The target was an endonuclease from Candidatus Roizmanbacteria, or possibly one domain of it.

Target sequence: MHYFYILRCSGNSLYCGQTTSIGRRIKEHNEDPKKSARYTWGRRPVRLVYFEEYKTLSDVLKRELEVKSWTKKKKELLVESWKAGKK

Starting nanobody, numbered sequentially along its chain: QVQLQESGGGLVQAGGSLRLSCAASGSTSSINYMGWYRQAPGKEREFVAGIFSDGFTHYADSVKGRFTISRDNDTVYLQMNSLKPEDTAVYYCAAILSGMVGTVGGLFYWGQGTQVTVSS

Folding the sequences together gives this model.
Amino acid sequence: MHYFYILRCSGNSLYCGQTTSIGRRIKEHNEDPKKSARYTWGRRPVRLVYFEEYKTLSDVLKRELEVKSWTKKKKELLVESWKAGKK
Amino acid sequence: QVQLQESGGGLVQAGGSLRLSCAASGSTSSINYMGWYRQAPGKEREFVAGIFSDGFTHYADSVKGRFTISRDNDTVYLQMNSLKPEDTAVYYCAAILSGMVGTVGGLFYWGQGTQVTVSS
């Protein structure tokens, strides 16, 4: 499985990424300066606030690219839908 | 199809503890994620805690450090410590099945809920 995910960073910003393992990737963001992203390393701790599953890398990369182009307000709507258990 | 059955709710005084359980049955081999949501009267349902099939856990800020989610096969548990009156709600077990849609996450399956009441 491939995951699209959104992290809440310190200072209340959002970071979007994709991975095959959410647990490993979040640990890397918070604890491993070599494997983290520059954006998240300076804004630790980060926590999971949204995810989606995809069968293929092609589909998850399309979704990541799409959502990265959105305003923060639009990304926040996804986060709120997850918090409420909506799809 | 998947069915979820919660248990372990009840009345407890503030500062007390409860352990909720949720047993999954049916076509459980495709469940990648299980979790807990809660809904207080007149409020929108809110996320509490979740656990992935690989053991990764995450929590709402309001319960972090007080609640612990764990999983044993197709049963998920929520250990709730240091309970506060604001934790009073119906707690729902949720599951997400993997791989149904390439562009949308899995479908949420919901239990019937178990009442937790925390008195001061």

All structures and binding effects described here were computed, and none was measured in an experiment.

The first round made F52L/S98D in the starting design, the initial parent, and predicted binding was far weaker. The binder's Phe52, in CDR2, had rested against the target's Ile22, Leu48 and Phe51, while Ser98, in CDR3, only grazed the target. The variant could not be placed reliably. Leucine may have filled that hydrophobic patch poorly, but the two changes were not separated.

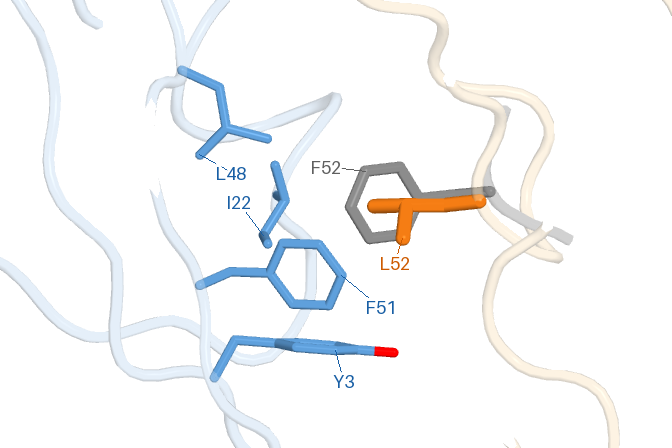
F52L near target Ile22, Leu48 and Phe51, with the old side chain gray, the new one orange and target residues blue. Only one of the repeated predictions is pictured each time, with dashes for its possible hydrogen bonds; the text follows the consensus of the predictions, so the two can differ.

Round two, D54R/G102N, also weakened predicted binding greatly. The binder's Asp54 had only brushed target Ser21 and Gly23, and its Gly102 target Tyr54 and Asp59. Such light contacts did not explain why no convincing complex emerged.

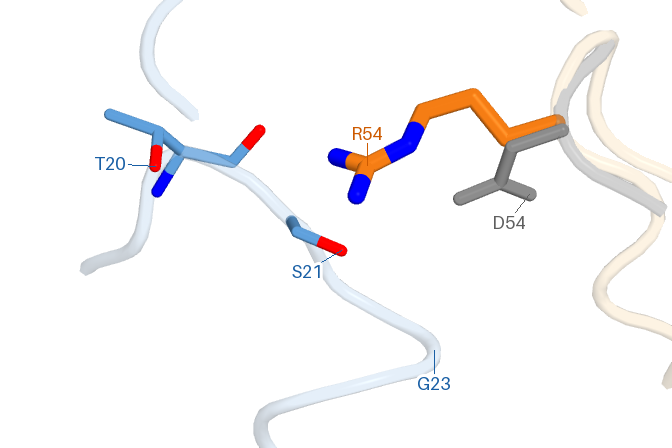
D54R beside target Thr20, Ser21 and Gly23.

With D54Y/F108Y in round three, predicted binding was weaker. In CDR3, Phe108 had lain against target Trp82, Gly85 and Lys87, and tyrosine kept only Lys87. The binder's Tyr54 made little contact, and its Glu44 left target Ala84. New contacts from CDR3 to target Glu53 and Tyr50 apparently did not compensate.

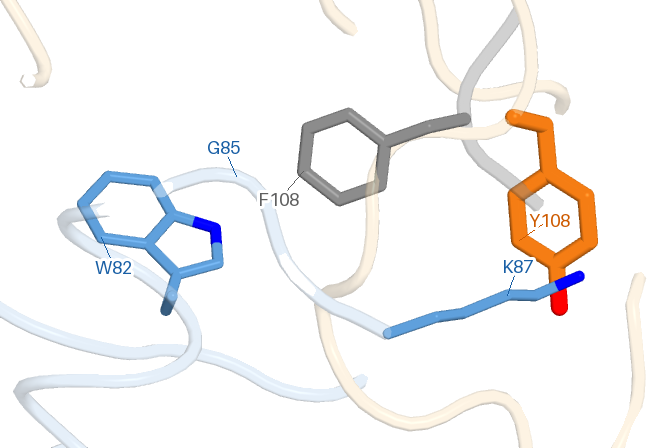
F108Y beside target Trp82, Gly85 and Lys87.

Round four tried F108D alone, and predicted binding became stronger. The binder traded the ring's packing for a salt bridge between Asp108 and target Lys87. Next to the target's terminal lysines, a negative charge was probably worth more than an aromatic surface. This design became the parent.

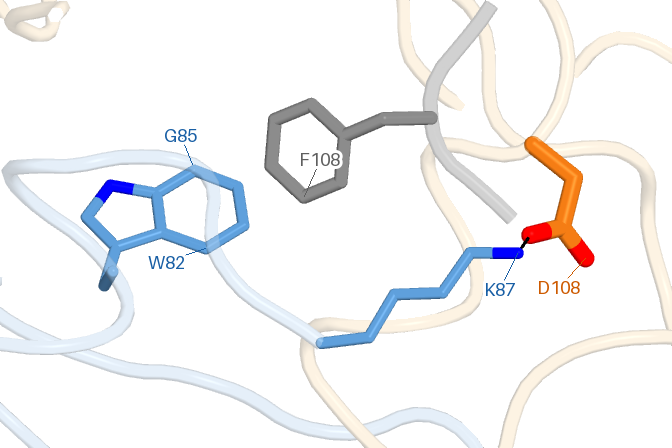
F108D with target Trp82, Gly85 and Lys87.

In round five, L97G/G102A strengthened predicted binding, and both CDR3 changes were carried forward. Binder position 97 skimmed target Glu53 before and after. Ala102 lost the backbone hydrogen bond that glycine had made to that same target residue, and the binder's Asn32 lost a hydrogen bond to target Tyr3. The contacts therefore did not account for the gain.

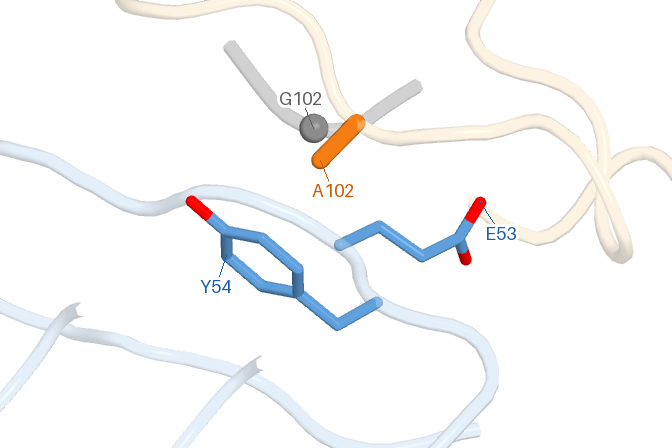
G102A near target Glu53 and Tyr54.

Round six introduced Y33I/I96M, which left predicted binding far weaker. The binder's Tyr33, in CDR1, had pressed against target Phe51 and Trp82, and its Ile96 against target Phe51 and Glu53. No dependable arrangement was found for the variant. Removing an aromatic ring and swapping a branched side chain for a flexible one may have loosened the fit around target Phe51.

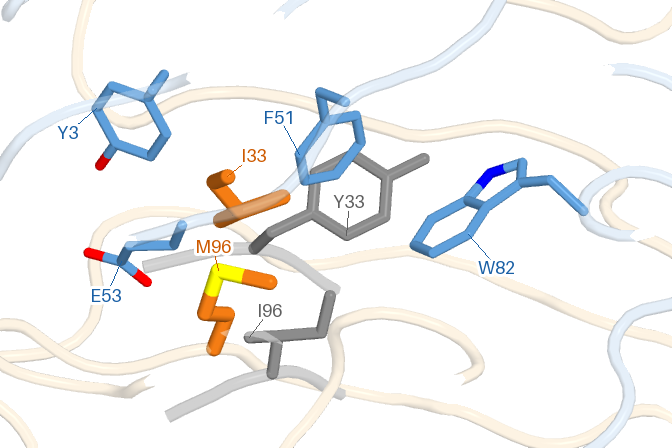
Y33I/I96M around target Phe51, Glu53 and Trp82.

F52M came alone in round seven, and predicted binding was much weaker. Without the ring against target Ile22, Leu48 and Phe51, the binder had no well-defined position. Here the loss could be assigned to a single change. Methionine is hydrophobic too, so the patch seemed to need the flat, rigid shape of phenylalanine as well.

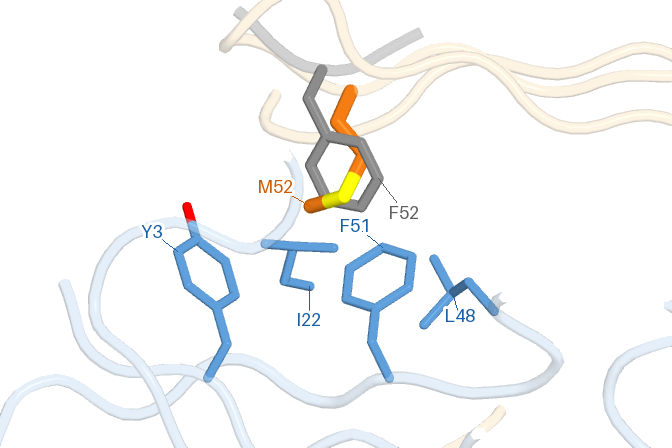
F52M facing target Ile22, Leu48 and Phe51.

Round eight combined N32G/F56I, and predicted binding weakened sharply. The binder's Asn32 had hydrogen-bonded to target Glu53, and its Phe56 had covered target Ile22, Gly23, Ile26 and Leu48. Glycine has no side chain to offer that bond, and isoleucine presents a smaller face to the target's helix. Either could have contributed, but the new complex was too uncertain to interpret.

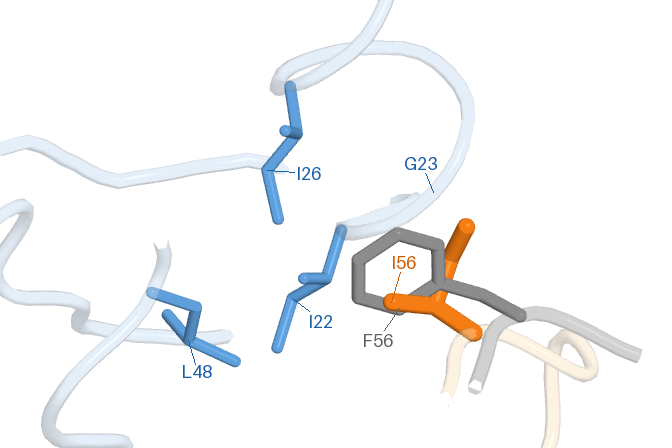
F56I beside target Ile22, Gly23, Ile26 and Leu48.

For Y33L/V104A, in round nine, predicted binding was again far weaker, with no trustworthy placement. The binder's Val104 had scarcely reached target Glu52, Arg63 and Lys87. The likelier cause was thus the loss of its Tyr33 ring from target Phe51 and Trp82.

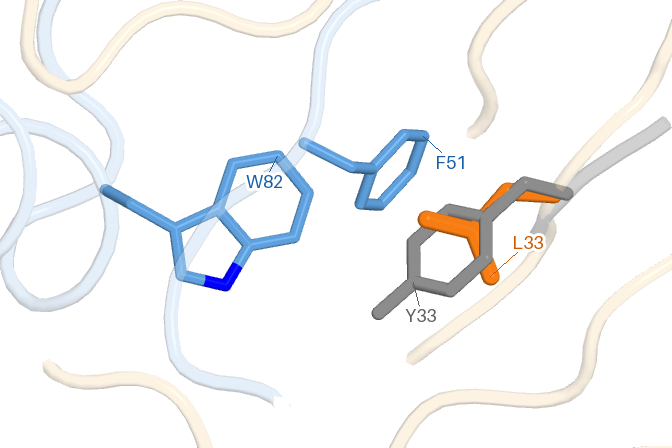
Y33L next to target Phe51 and Trp82.

Round ten, Y33V/F52L, gave much weaker predicted binding. Two binder rings that had shared target Phe51 became smaller aliphatic groups, and the variant found no clear seat on the target. That was consistent with a need for aromatic packing there, although it isolated neither change.

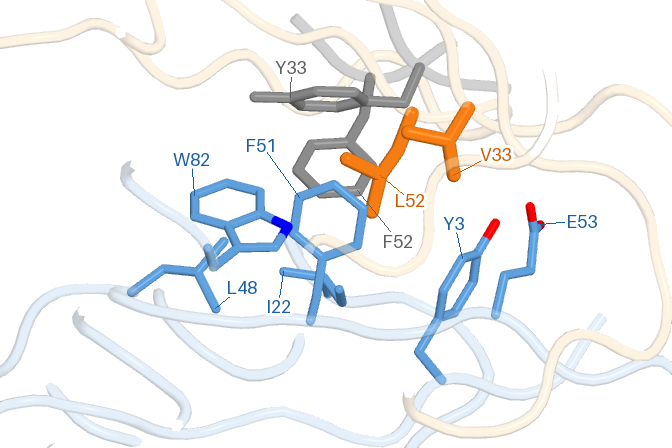
Y33V/F52L among target Ile22, Leu48, Phe51 and Trp82.

After S98T/G105F in round eleven, predicted binding was essentially unchanged, and the parent was kept. The binder's Ser98 had leaned on target Met1, which threonine only brushed. Its Gly105 had lightly touched target Tyr50, Glu52 and Lys87, whereas phenylalanine found no lasting partner, so the added bulk seemed to go unused.

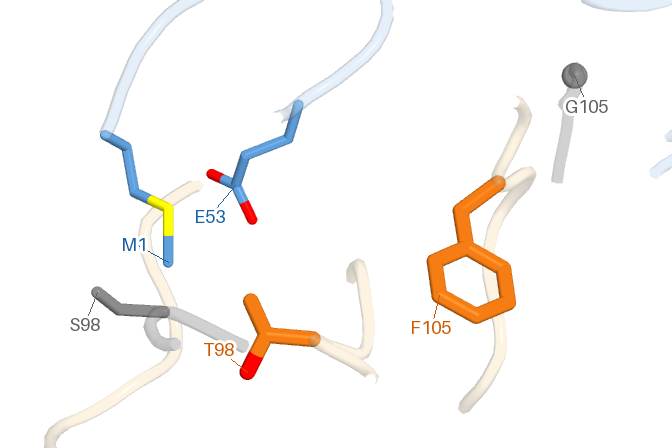
S98T/G105F shown with target Met1 and Glu53.

Round twelve brought V104P/L107P, and predicted binding grew stronger. Like valine before it, the binder's Pro104 stayed at the fringe, near target Tyr50, Glu52 and Lys87. Binder position 107 shifted its packing from target Trp82 to Gly85, and the binder's Asp54 lost a hydrogen bond to target Ser21. These contacts offered no obvious reason for the gain, but proline restricts the backbone and may have steadied CDR3 in a suitable shape. Both changes joined the parent.

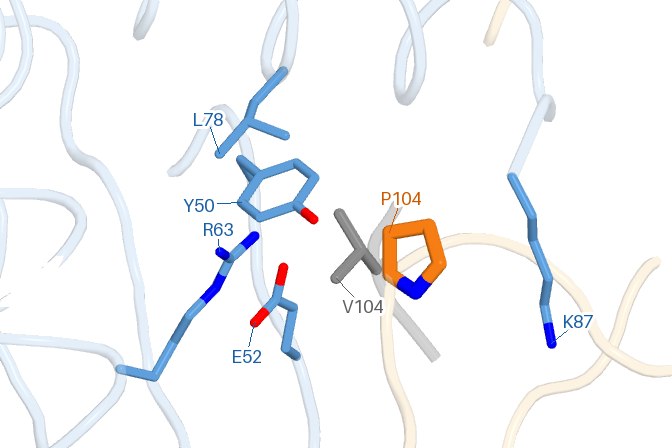
V104P near target Tyr50, Glu52 and Lys87.

G105P/G106E, in round thirteen, made predicted binding far weaker. In the new parent, the backbone of Gly105 hydrogen-bonded to target Tyr50, while the binder's Gly106 grazed target Trp82, Lys86 and Lys87. The variant gave no credible complex. Glycine permits turns that other residues resist, and proline lacks a backbone amide hydrogen, so the loop may have lost its shape or that bond.

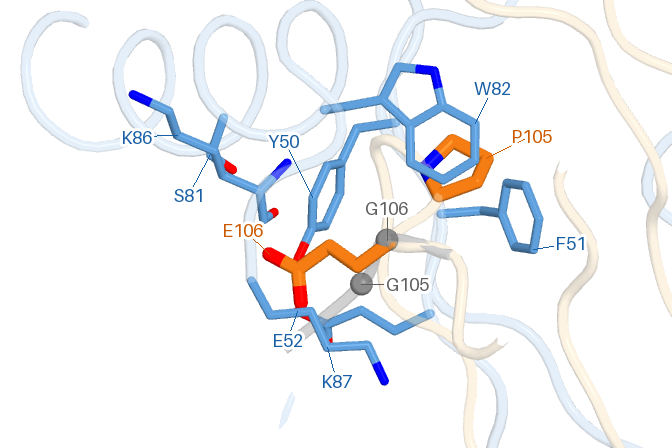
G105P/G106E with target Tyr50, Trp82, Lys86 and Lys87.

Round fourteen tested P104Q/G105Y, and predicted binding came out weaker. The binder's Gln104 settled against target Lys87, and its Tyr105 met target Leu78 in place of the backbone bond to Tyr50. Its Asn32 also gained packing with target Glu53, and its Gly106 a backbone hydrogen bond to target Lys87. Losing the proline's rigidity or the glycine's bond may have outweighed these additions.

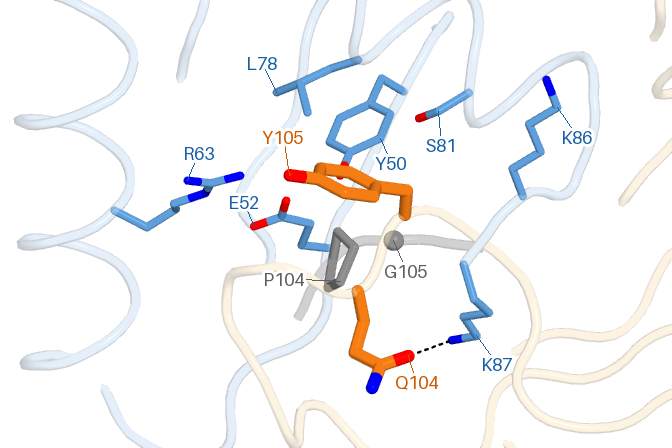
P104Q/G105Y near target Tyr50, Leu78 and Lys87.

In round fifteen, F52W/A102F weakened predicted binding greatly, leaving the binder's position unresolved. Tryptophan kept binder position 52 aromatic but may have been too large for target Ile22, Leu48 and Phe51. New bulk at binder position 102, where alanine had only skimmed target Glu53 and Tyr54, could also have interfered.

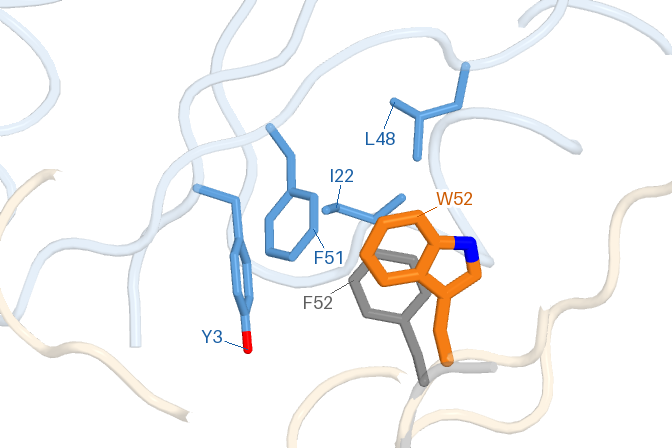
F52W beside target Ile22, Leu48 and Phe51.

Round sixteen paired F52Y/P107D, and predicted binding was far weaker, with no reliable structure of the complex. Tyrosine added a hydroxyl where the binder's Phe52 had met the hydrophobic patch, and aspartate replaced the proline lying against target Gly85. Either burying a polar group or loosening the loop might have been responsible.

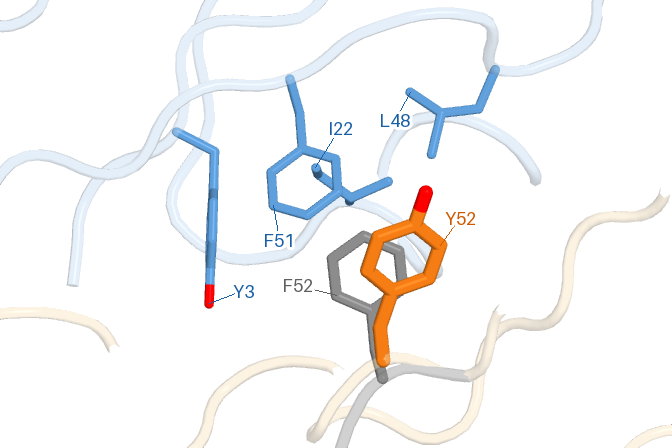
F52Y near target Ile22, Leu48 and Phe51.

The best design overall was the parent from round twelve, which carried L97G/G102A/V104P/L107P/F108D, all in CDR3. Its predicted binding was far stronger than that of the starting design, and its interface was modelled with confidence.

Final sequence: QVQLQESGGGLVQAGGSLRLSCAASGSTSSINYMGWYRQAPGKEREFVAGIFSDGFTHYADSVKGRFTISRDNDTVYLQMNSLKPEDTAVYYCAAIGSGMVATPGGPDYWGQGTQVTVSS

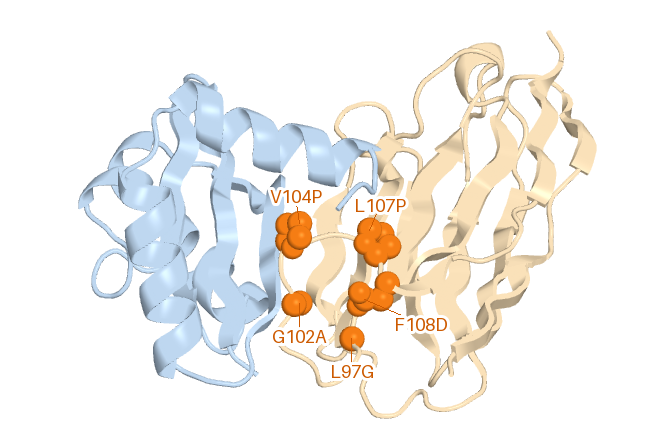
The whole final complex, with the target pale blue, the binder pale orange and the changed side chains as orange spheres.

Against this target, the predictions favored a binder with an aromatic core: Phe52 on target Ile22, Leu48 and Phe51, Phe56 on the helix bearing target Ile22 and Ile26, and Tyr33, joined by Ile96, on target Phe51 and Trp82. Of these, only Phe52 was tested alone. The binder's Asn32 supplied a hydrogen bond to target Glu53. Its framework, never varied, held the target's Trp82 to Gly85 stretch through Tyr37, Arg45, Phe47 and Trp110, and formed salt bridges from Glu44 to target Lys86 and from Asp61 to target Arg47.

In CDR3, the predictions favored aspartate at 108 opposite target Lys87, the pair of prolines at 104 and 107, and the pair of small residues at 97 and 102. They disfavored every variant that replaced the binder's Tyr33, Phe52 or Phe56 and, once the prolines were present, both variants that gave up its Gly105 and the backbone bond to target Tyr50.